The starting design is a 92-residue minibinder set against a bacterial RNA-binding protein AU-1/Ribonuclease E/G domain-containing protein.

Target sequence: MLEADSPHRLAWREWTTEATITRRKGCLDQEGIMDLVEYIKLPKVDTGMGFYFVEKTHALTAVDVNTGADTSMSAALKANIAMAKSLPRQLRLRGIGGQVIIDPAPMPKKDRRLLESVLKGAFRQDPVQTQILGWTALGLIELQRARTRAPLNL

Starting binder: SKKSLTNAALILALLIIYLAKAFGPGIKEENSDELISDEDLKEIFSSEEKIRGMIRGMSQSMIKALQTDNPEKVKDLYNISIKVRKYIEENN

A model of the two together, with the target as the first chain:
């Protein structure tokens, strides 16, 4: 009874076997391998339409969207859409599950349906189950995501 | 030693395979002979300096592919890493 339902879960299981962990600890200092490991821990994601931060805490993961220099409402929508399209793979790369709270760049309420639609579309294609719970009273978006094992154990 | 660097190359290949599958779970193994040949691998694994160069190059290429959100480069590195893994497994 093997878990063969997701290709990245299979690769993660191989990566986290005891023999692989032992080899990893002996090799992490080699020639930029550690640079790659540290890259995937950096919180900032630059989308070209702004950026966002993905920061895991003890209780939840926070996603904070920023337009950069252009603070207009059209820049906000573009930054939020770019975040929504890239977020599932960033959560996969980082091994994030549990509660995720998104603080979108400020935008008019009329644009909320578009952002929700893009988020739903992006997460529908994601093999890790994520439920979009909706908007909070403070204008944040709440997700609940299936937990996977941590992708890297240093 | 050459054995220690070969183990490092294996670990890197496994890491890139994992990250590529996390990036795009639908990525499929494809022929990679145009990307890296068996003769290239034989030459690379003949010396410590060349193994180190491959480790550095693959690591930096993967960082860049992830930074630029480039699915074609991620796929190429995935397939190179599979071939590197197979080469190491077949030649140990």
């Amino acid at each position: 009874m093997l878990e063969a339902d997701s290709p990245h879960r299979l690769a993660w299981r191989e990566w986290t076997t005891e023999a692989t962990i032992t080899r990893r600890k002996g090799c992490l200092d080699q020639e930029g391998i550690m640079d790659l490991v540290e890259y995937i821990k950096l919180p900032k994601v630059d989308t070209g339409m702004g950026f966002y931060f993905v920061e895991k805490t003890h209780a939840l993961t926070a996603v904070d969207v920023n337009t950069g220099a252009d603070t207009s409402m059209s820049a906000a929508l573009k930054a939020n859409i770019a975040m929504a399209k890239s977020l599932p793979r960033q959560l996969r790369l980082r091994g994030i599950g549990g509660q995720v709270i998104i603080d979108p760049a400020p935008m008019p309420k009329k644009d909320r349906r578009l952002l929700e639609s893009v988020l739903k579309g992006a997460f529908r294609q994601d093999p890790v189950q994520t439920q979009i719970l909706g908007w909070t009273a403070l204008g944040l978006i709440e997700l609940q995501r299936a937990r996977t094992r941590a992708p890297l154990n240093l | 030693s050459k054995k220690s660097l070969t183990n490092a190359a294996l670990i890197l290949a496994l890491l890139i395979i994992y990250l590529a599958k996390a990036f795009g779970p639908g990525i499929k193994e494809e022929n990679s002979d145009e990307l890296i040949s068996d003769e290239d691998l034989k030459e690379i694994f003949s010396s410590e300096e060349k193994i180190r160069g491959m480790i550095r190059g693959m690591s930096q290429s993967m960082i860049k592919a992830l930074q630029t959100d480039n699915p074609e480069k991620v796929k190429d590195l995935y397939n190179i890493s599979i071939k590197v893994r197979k080469y190491i497994e077949e030649n140990n």

The binder rests mainly on its first and third helices. Its L12, L15, L19, I55, M62, I63 and L66 cover a greasy stretch of the target formed by I33, L36, Y39 and I40. Binder Y18 lies against target A11 and W12, while binder A22, F23 and P25 gather around target R92.

All structures and outcomes here are computed predictions, untested by experiment. Each mutant is compared with the parent sequence, meaning the best design so far.

Q: With L19->V/A22->E/P25->D, is the binder predicted to become less sticky toward the target?

A: Yes, far less sticky. The pose shifts, and the shorter V19 only grazes target I40 and L93, where leucine covered L36 and I40. Binder E22 keeps the backbone hydrogen bond to target R92 but loses its packing. D25 gains a salt bridge to that arginine, apparently too little compensation for the lost nonpolar contact.

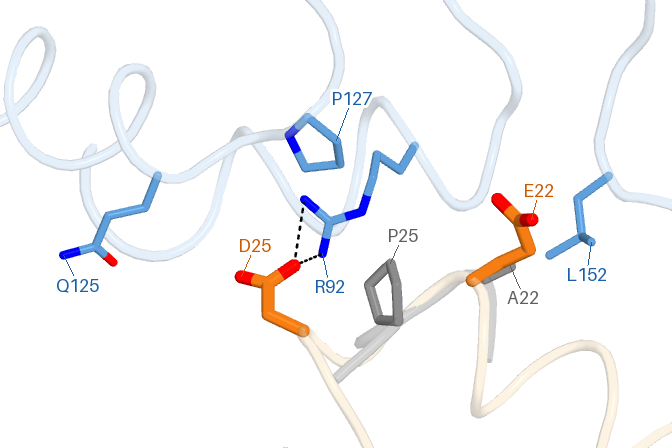
A22->E and P25->D near target R92 and P127, old binder overlaid on the new pose, with old side chains gray, new ones orange and target residues blue. Here and below, any dashes link polar atoms that lie close in one sampled model; the text follows the consensus of the predictions, so the two can differ.

Q: Weaker or stronger in the prediction: the binder with Y18->F/F23->S/P25->I/R85->K?

A: Much weaker, with no reliable placement on the target. Binder Y18 loses its hydroxyl, and serine removes the ring that lay on target R89. The proline touching target P127 and the arginine paired with target E14 are also replaced, so the cause cannot be singled out.

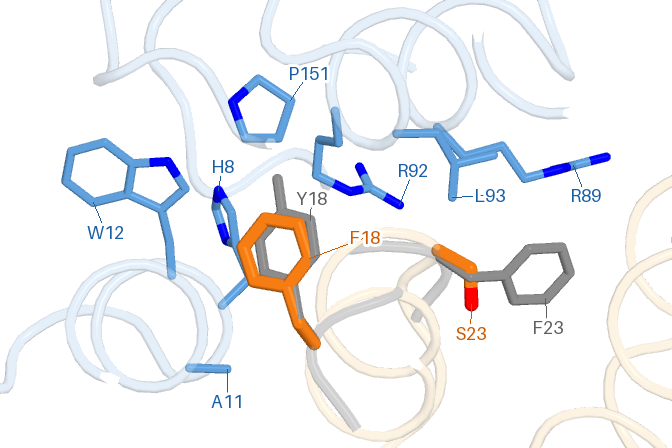
Y18->F and F23->S overlaid on the earlier pose, near target W12, R89 and R92.

Q: Might you tell me whether S4->E/I55->L/M62->N makes a weaker binder in the model?

A: Yes, a far weaker one, without a trustworthy pose. Binder S4 only brushed target C27, whereas I55 and M62 covered target I33 and L36. A short, polar asparagine is plausibly a poor partner for that leucine.

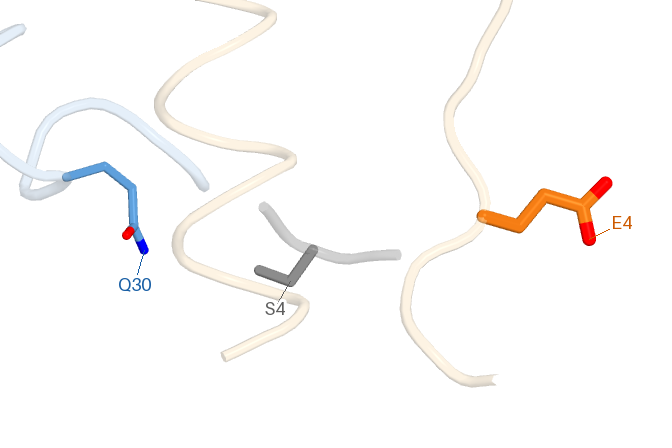
S4->E overlaid on the earlier pose, near target Q30.

Q: Is the K21->R/F23->M/M62->Y/D69->Y mutant expected to be less sticky?

A: Yes, far less, and no dependable pose emerges. Binder K21, beside target P7 and H8, keeps its charge. However, both the F23 ring and the D69 salt bridge at target R89 disappear, and a rigid tyrosine may crowd target L36.

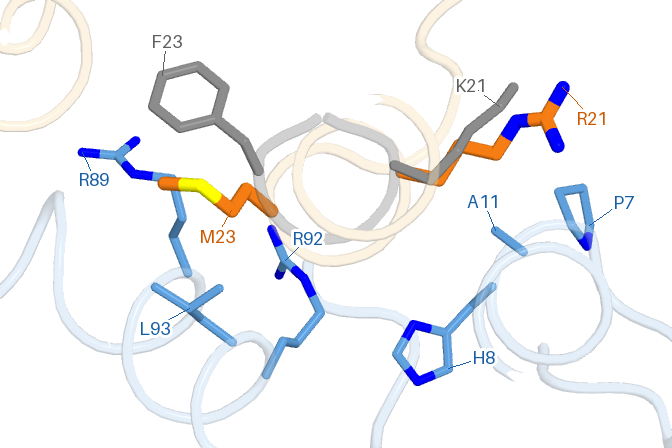
F23->M and K21->R with target P7, H8, R89 and R92.

Q: Weaker or stronger, as modelled: L14->F/A22->Y/M62->F?

A: Much weaker. In a shifted pose, binder F14 lacks leucine's contacts with target E14 and W15, though F62 still meets target L36. Y22 keeps the backbone bond to target R92 but trades L93 for P151, suggesting that a ring cannot nestle where alanine does.

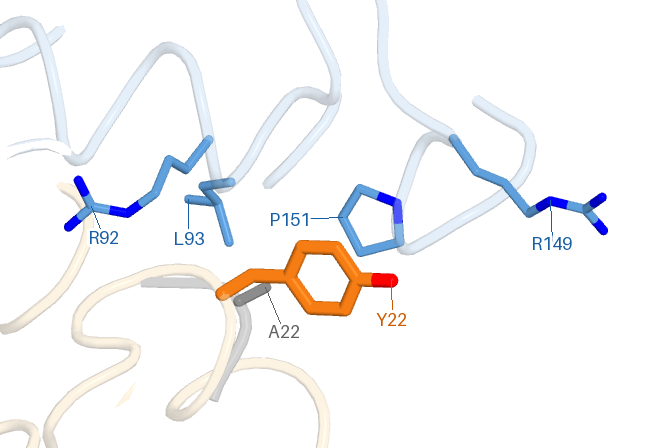
A22->Y near target R92, L93 and P151, old binder overlaid on the new pose.

Q: I wonder, does P25->L/R52->L/I55->L/I63->F weaken predicted binding?

A: Yes, it is weaker, and the binder docks differently. Its L25 retains proline's partners, and L52 newly reaches target Q30. But L55 leaves target I33 for E31, and F63 gives up target D35 and L36, keeping Y39 and adding L42. Poorer coverage of the greasy stretch may be the cost.

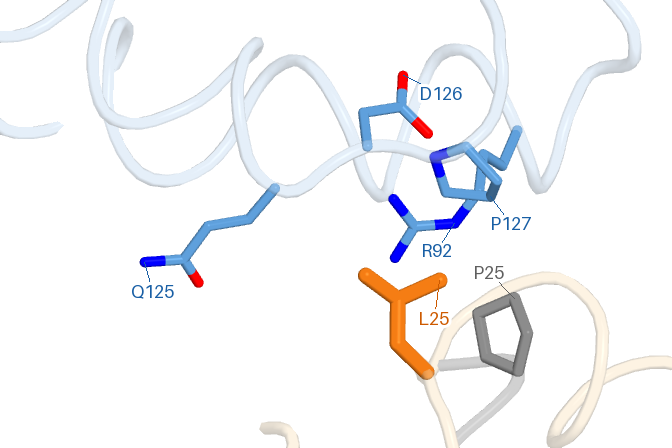
P25->L near target R92 and P127, old binder overlaid on the new pose.

Q: With A8->S/L14->N/P71->H/E72->K, does the modelled binder become less sticky?

A: No, it becomes stickier, and this mutant is now the parent sequence. As the pose shifts, binder S8 leaves target C27 and Q30 and skims I33, while N14 loses steady contact. Previously out of contact, H71 hydrogen-bonds to target R89 and K72 brushes target H8.

Elsewhere, binder D40 gains a salt bridge to target R9 and a hydrogen bond to W12, and binder Y18 moves onto target A150, P151 and L154. The new polar bonds may help, but no single change can take the credit.

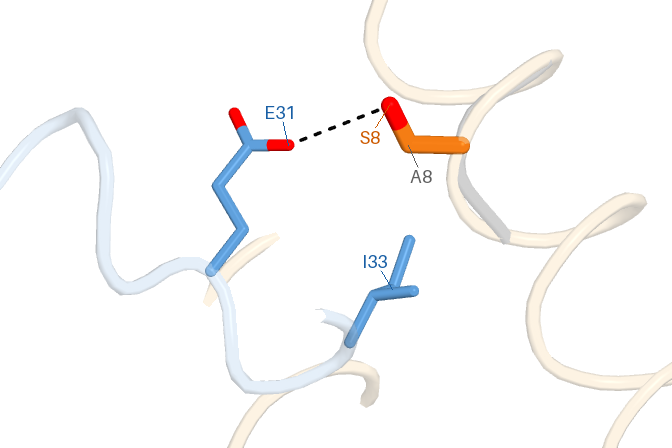
A8->S near target E31 and I33, old binder overlaid on the new pose.

Q: Weaker or stronger by prediction: Y18->F/L19->N/L35->F?

A: Much weaker, with no credible pose. Binder L19 covered target L36 and I40, where a polar amide would probably be costly to bury. The missing Y18 hydroxyl, or extra bulk where binder L35 met target H8, could also matter.

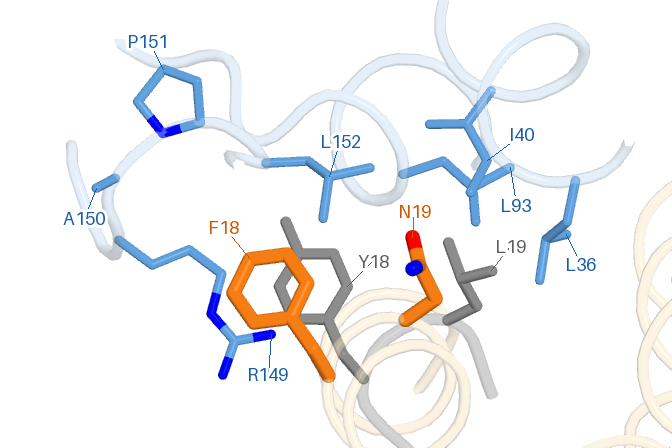
Y18->F and L19->N with target L36, I40, L93 and P151.

Q: Could you tell me if Y18->L/A22->L/L66->W/H71->I is computed to be a weaker binder?

A: Yes, far weaker, and its placement is uncertain. The binder loses its ring against target P151 and its histidine bond to target R89. Larger side chains at 22 and 66 may also fit badly against target L93 and Y39.

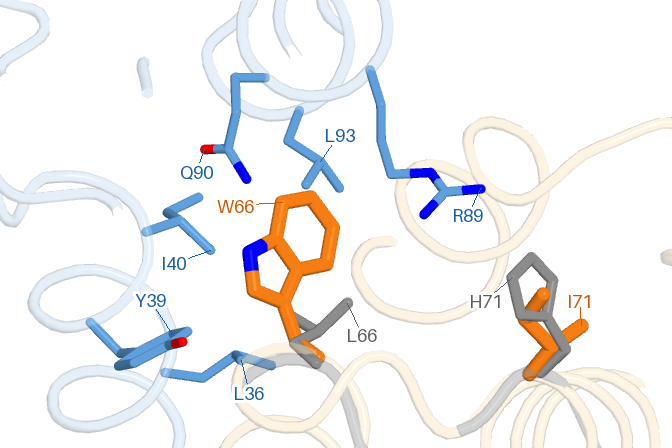
L66->W and H71->I overlaid on the earlier pose, near target Y39 and R89.

Q: Does L19->I/E49->D/M54->L make the binder less sticky in the prediction?

A: Yes, less sticky, although these are conservative changes. Binder I19 still meets target L36 and I40, D49 still meets target I21, and L54 settles on target W15, which methionine only grazed. Hydrogen bonds from binder F23 and H71 to target R89 vanish, but the contacts offer no firm explanation.

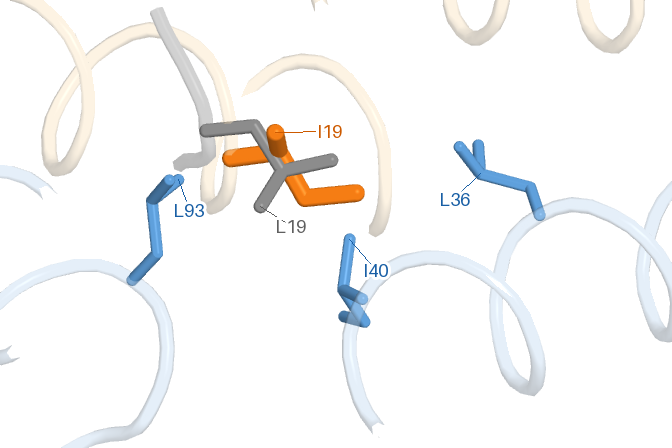
L19->I with target L36, I40 and L93.

Q: Weaker or stronger, as computed: Y18->W/M58->V/S59->M?

A: Much weaker. Binder W18 keeps target A150 but exchanges P151 and L154 for L152, and the short V58 no longer reaches target W15. M59 adds packing on target D35 and L36 but loses serine's hydrogen bond to the G32 backbone. Added bulk seems a poor substitute for these specific fits.

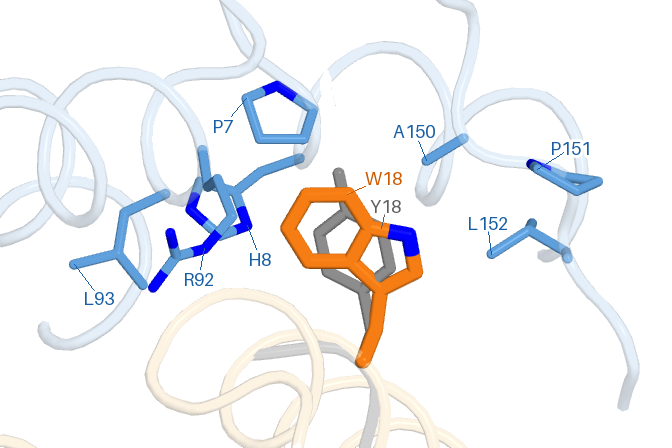
Y18->W near target A150, P151 and L152, old binder overlaid on the new pose.

Q: I was wondering, is D38->K/V84->I/R85->G/E89->K predicted to weaken the binder?

A: Not weaker; stronger, in fact, so it becomes the parent sequence. None of these binder positions steadily touches the target, before or after. Binder Y18 gains a hydrogen bond to the target R92 backbone, and binder I55 packs on target I33. Any benefit is presumably indirect, perhaps through charge or helix positioning.

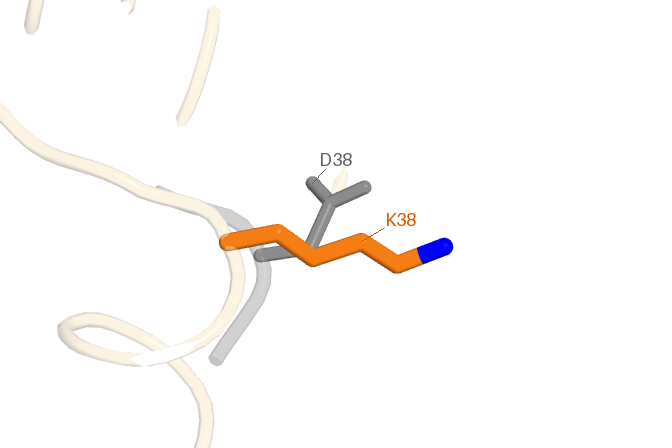
D38->K, with no target residue close enough to draw.

Q: With L35->K/E49->T/M54->A/I55->K, is the binder expected to become less sticky?

A: Yes, far less. The pose shifts, binder position 35 lets go of target H8, and positions 49 and 54 lose their light contacts. K55 bonds to the backbone of target D29 and E31 instead of covering D29 and I33. Binder Y18 also loses its bond to target R92. The new polar contacts apparently fail to make up for these losses.

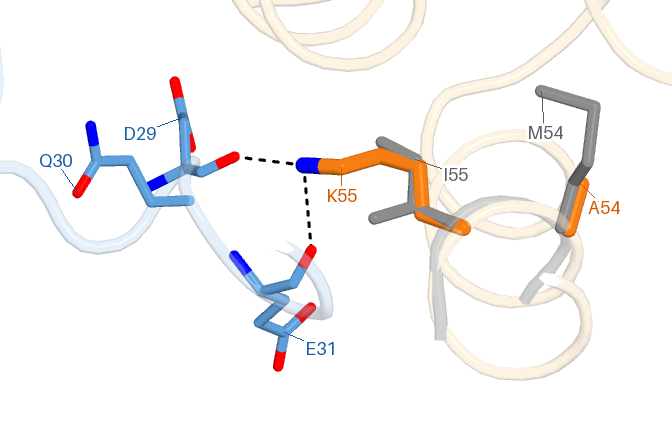
I55->K and M54->A near target D29, Q30 and E31, old binder overlaid on the new pose.

Q: Weaker or stronger in the model: K2->L/L5->F/G24->M?

A: Stronger, making it the parent sequence. Binder F5 lies on target D29 as leucine did, while positions 2 and 24 remain without steady contact. Binder I11 takes over from I55 on target I33, and binder F23 loses its backbone bond to target R89. These contacts do not clearly explain the gain.

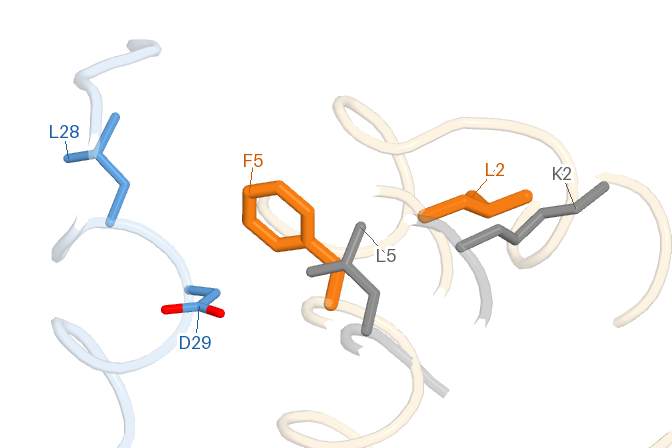
L5->F and K2->L with target L28 and D29.

Q: Might you tell me whether L19->A/E34->Q/D40->E/I63->K gives a weaker predicted binder?

A: Yes, far weaker, with no convincing pose. Alanine is probably too small to cover target L36, I40 and L93, and lysine brings charge to where binder I63 met target L36 and Y39. Binder E34 only brushed target R9, but lengthening D40 may disturb its salt bridge there.

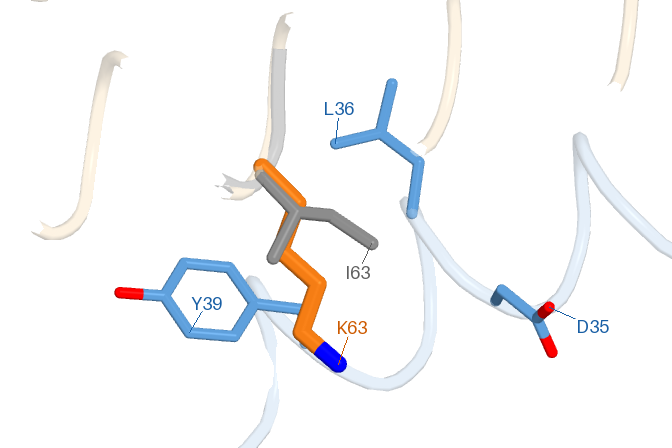
I63->K overlaid on the earlier pose, near target D35, L36 and Y39.

The best design is the K2->L/L5->F/G24->M mutant, which also inherits A8->S/L14->N/P71->H/E72->K and D38->K/V84->I/R85->G/E89->K. It is predicted to bind far better than the start, with a confidently modelled interface.

Final binder: SLKSFTNSALILANLIIYLAKAFMPGIKEENSDELISKEDLKEIFSSEEKIRGMIRGMSQSMIKALQTDNHKKVKDLYNISIKIGKYIKENN

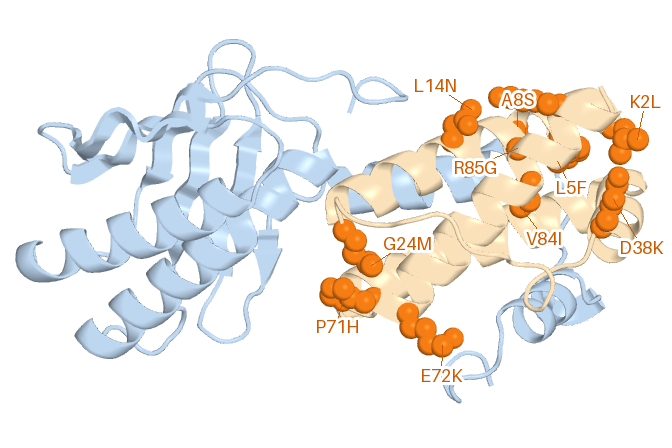
The final complex, with the target pale blue, the binder pale orange and side chains that differ from the start as orange spheres.

For this target, the predictions favor a nonpolar center of medium-sized side chains: binder I11, L12, L15, L19, M62, I63 and L66 over target I33, L36, Y39, I40 and L93. They favor a small alanine at binder position 22 beside target R92, with F23 and P25 nearby. Tyrosine suits position 18, where it packs on target A150, P151 and L154 and hydrogen-bonds to the backbone of R92 and G95. Methionine at 58 supplies the reach to target W15.

Around that center, the favored design pairs binder D40, E43, E48 and D69 with target R9, R13, R23 and R89, respectively. Binder S4 and S8 hydrogen-bond to target D29, and binder S59 to the target G32 backbone.

The predictions disfavor shrinking or charging the central side chains, enlarging A22, and replacing Y18, L19 or M62, even with similar residues. Gains come with changes at the rim or away from the interface. Because every mutant combines several changes, each preference for a single position remains an inference.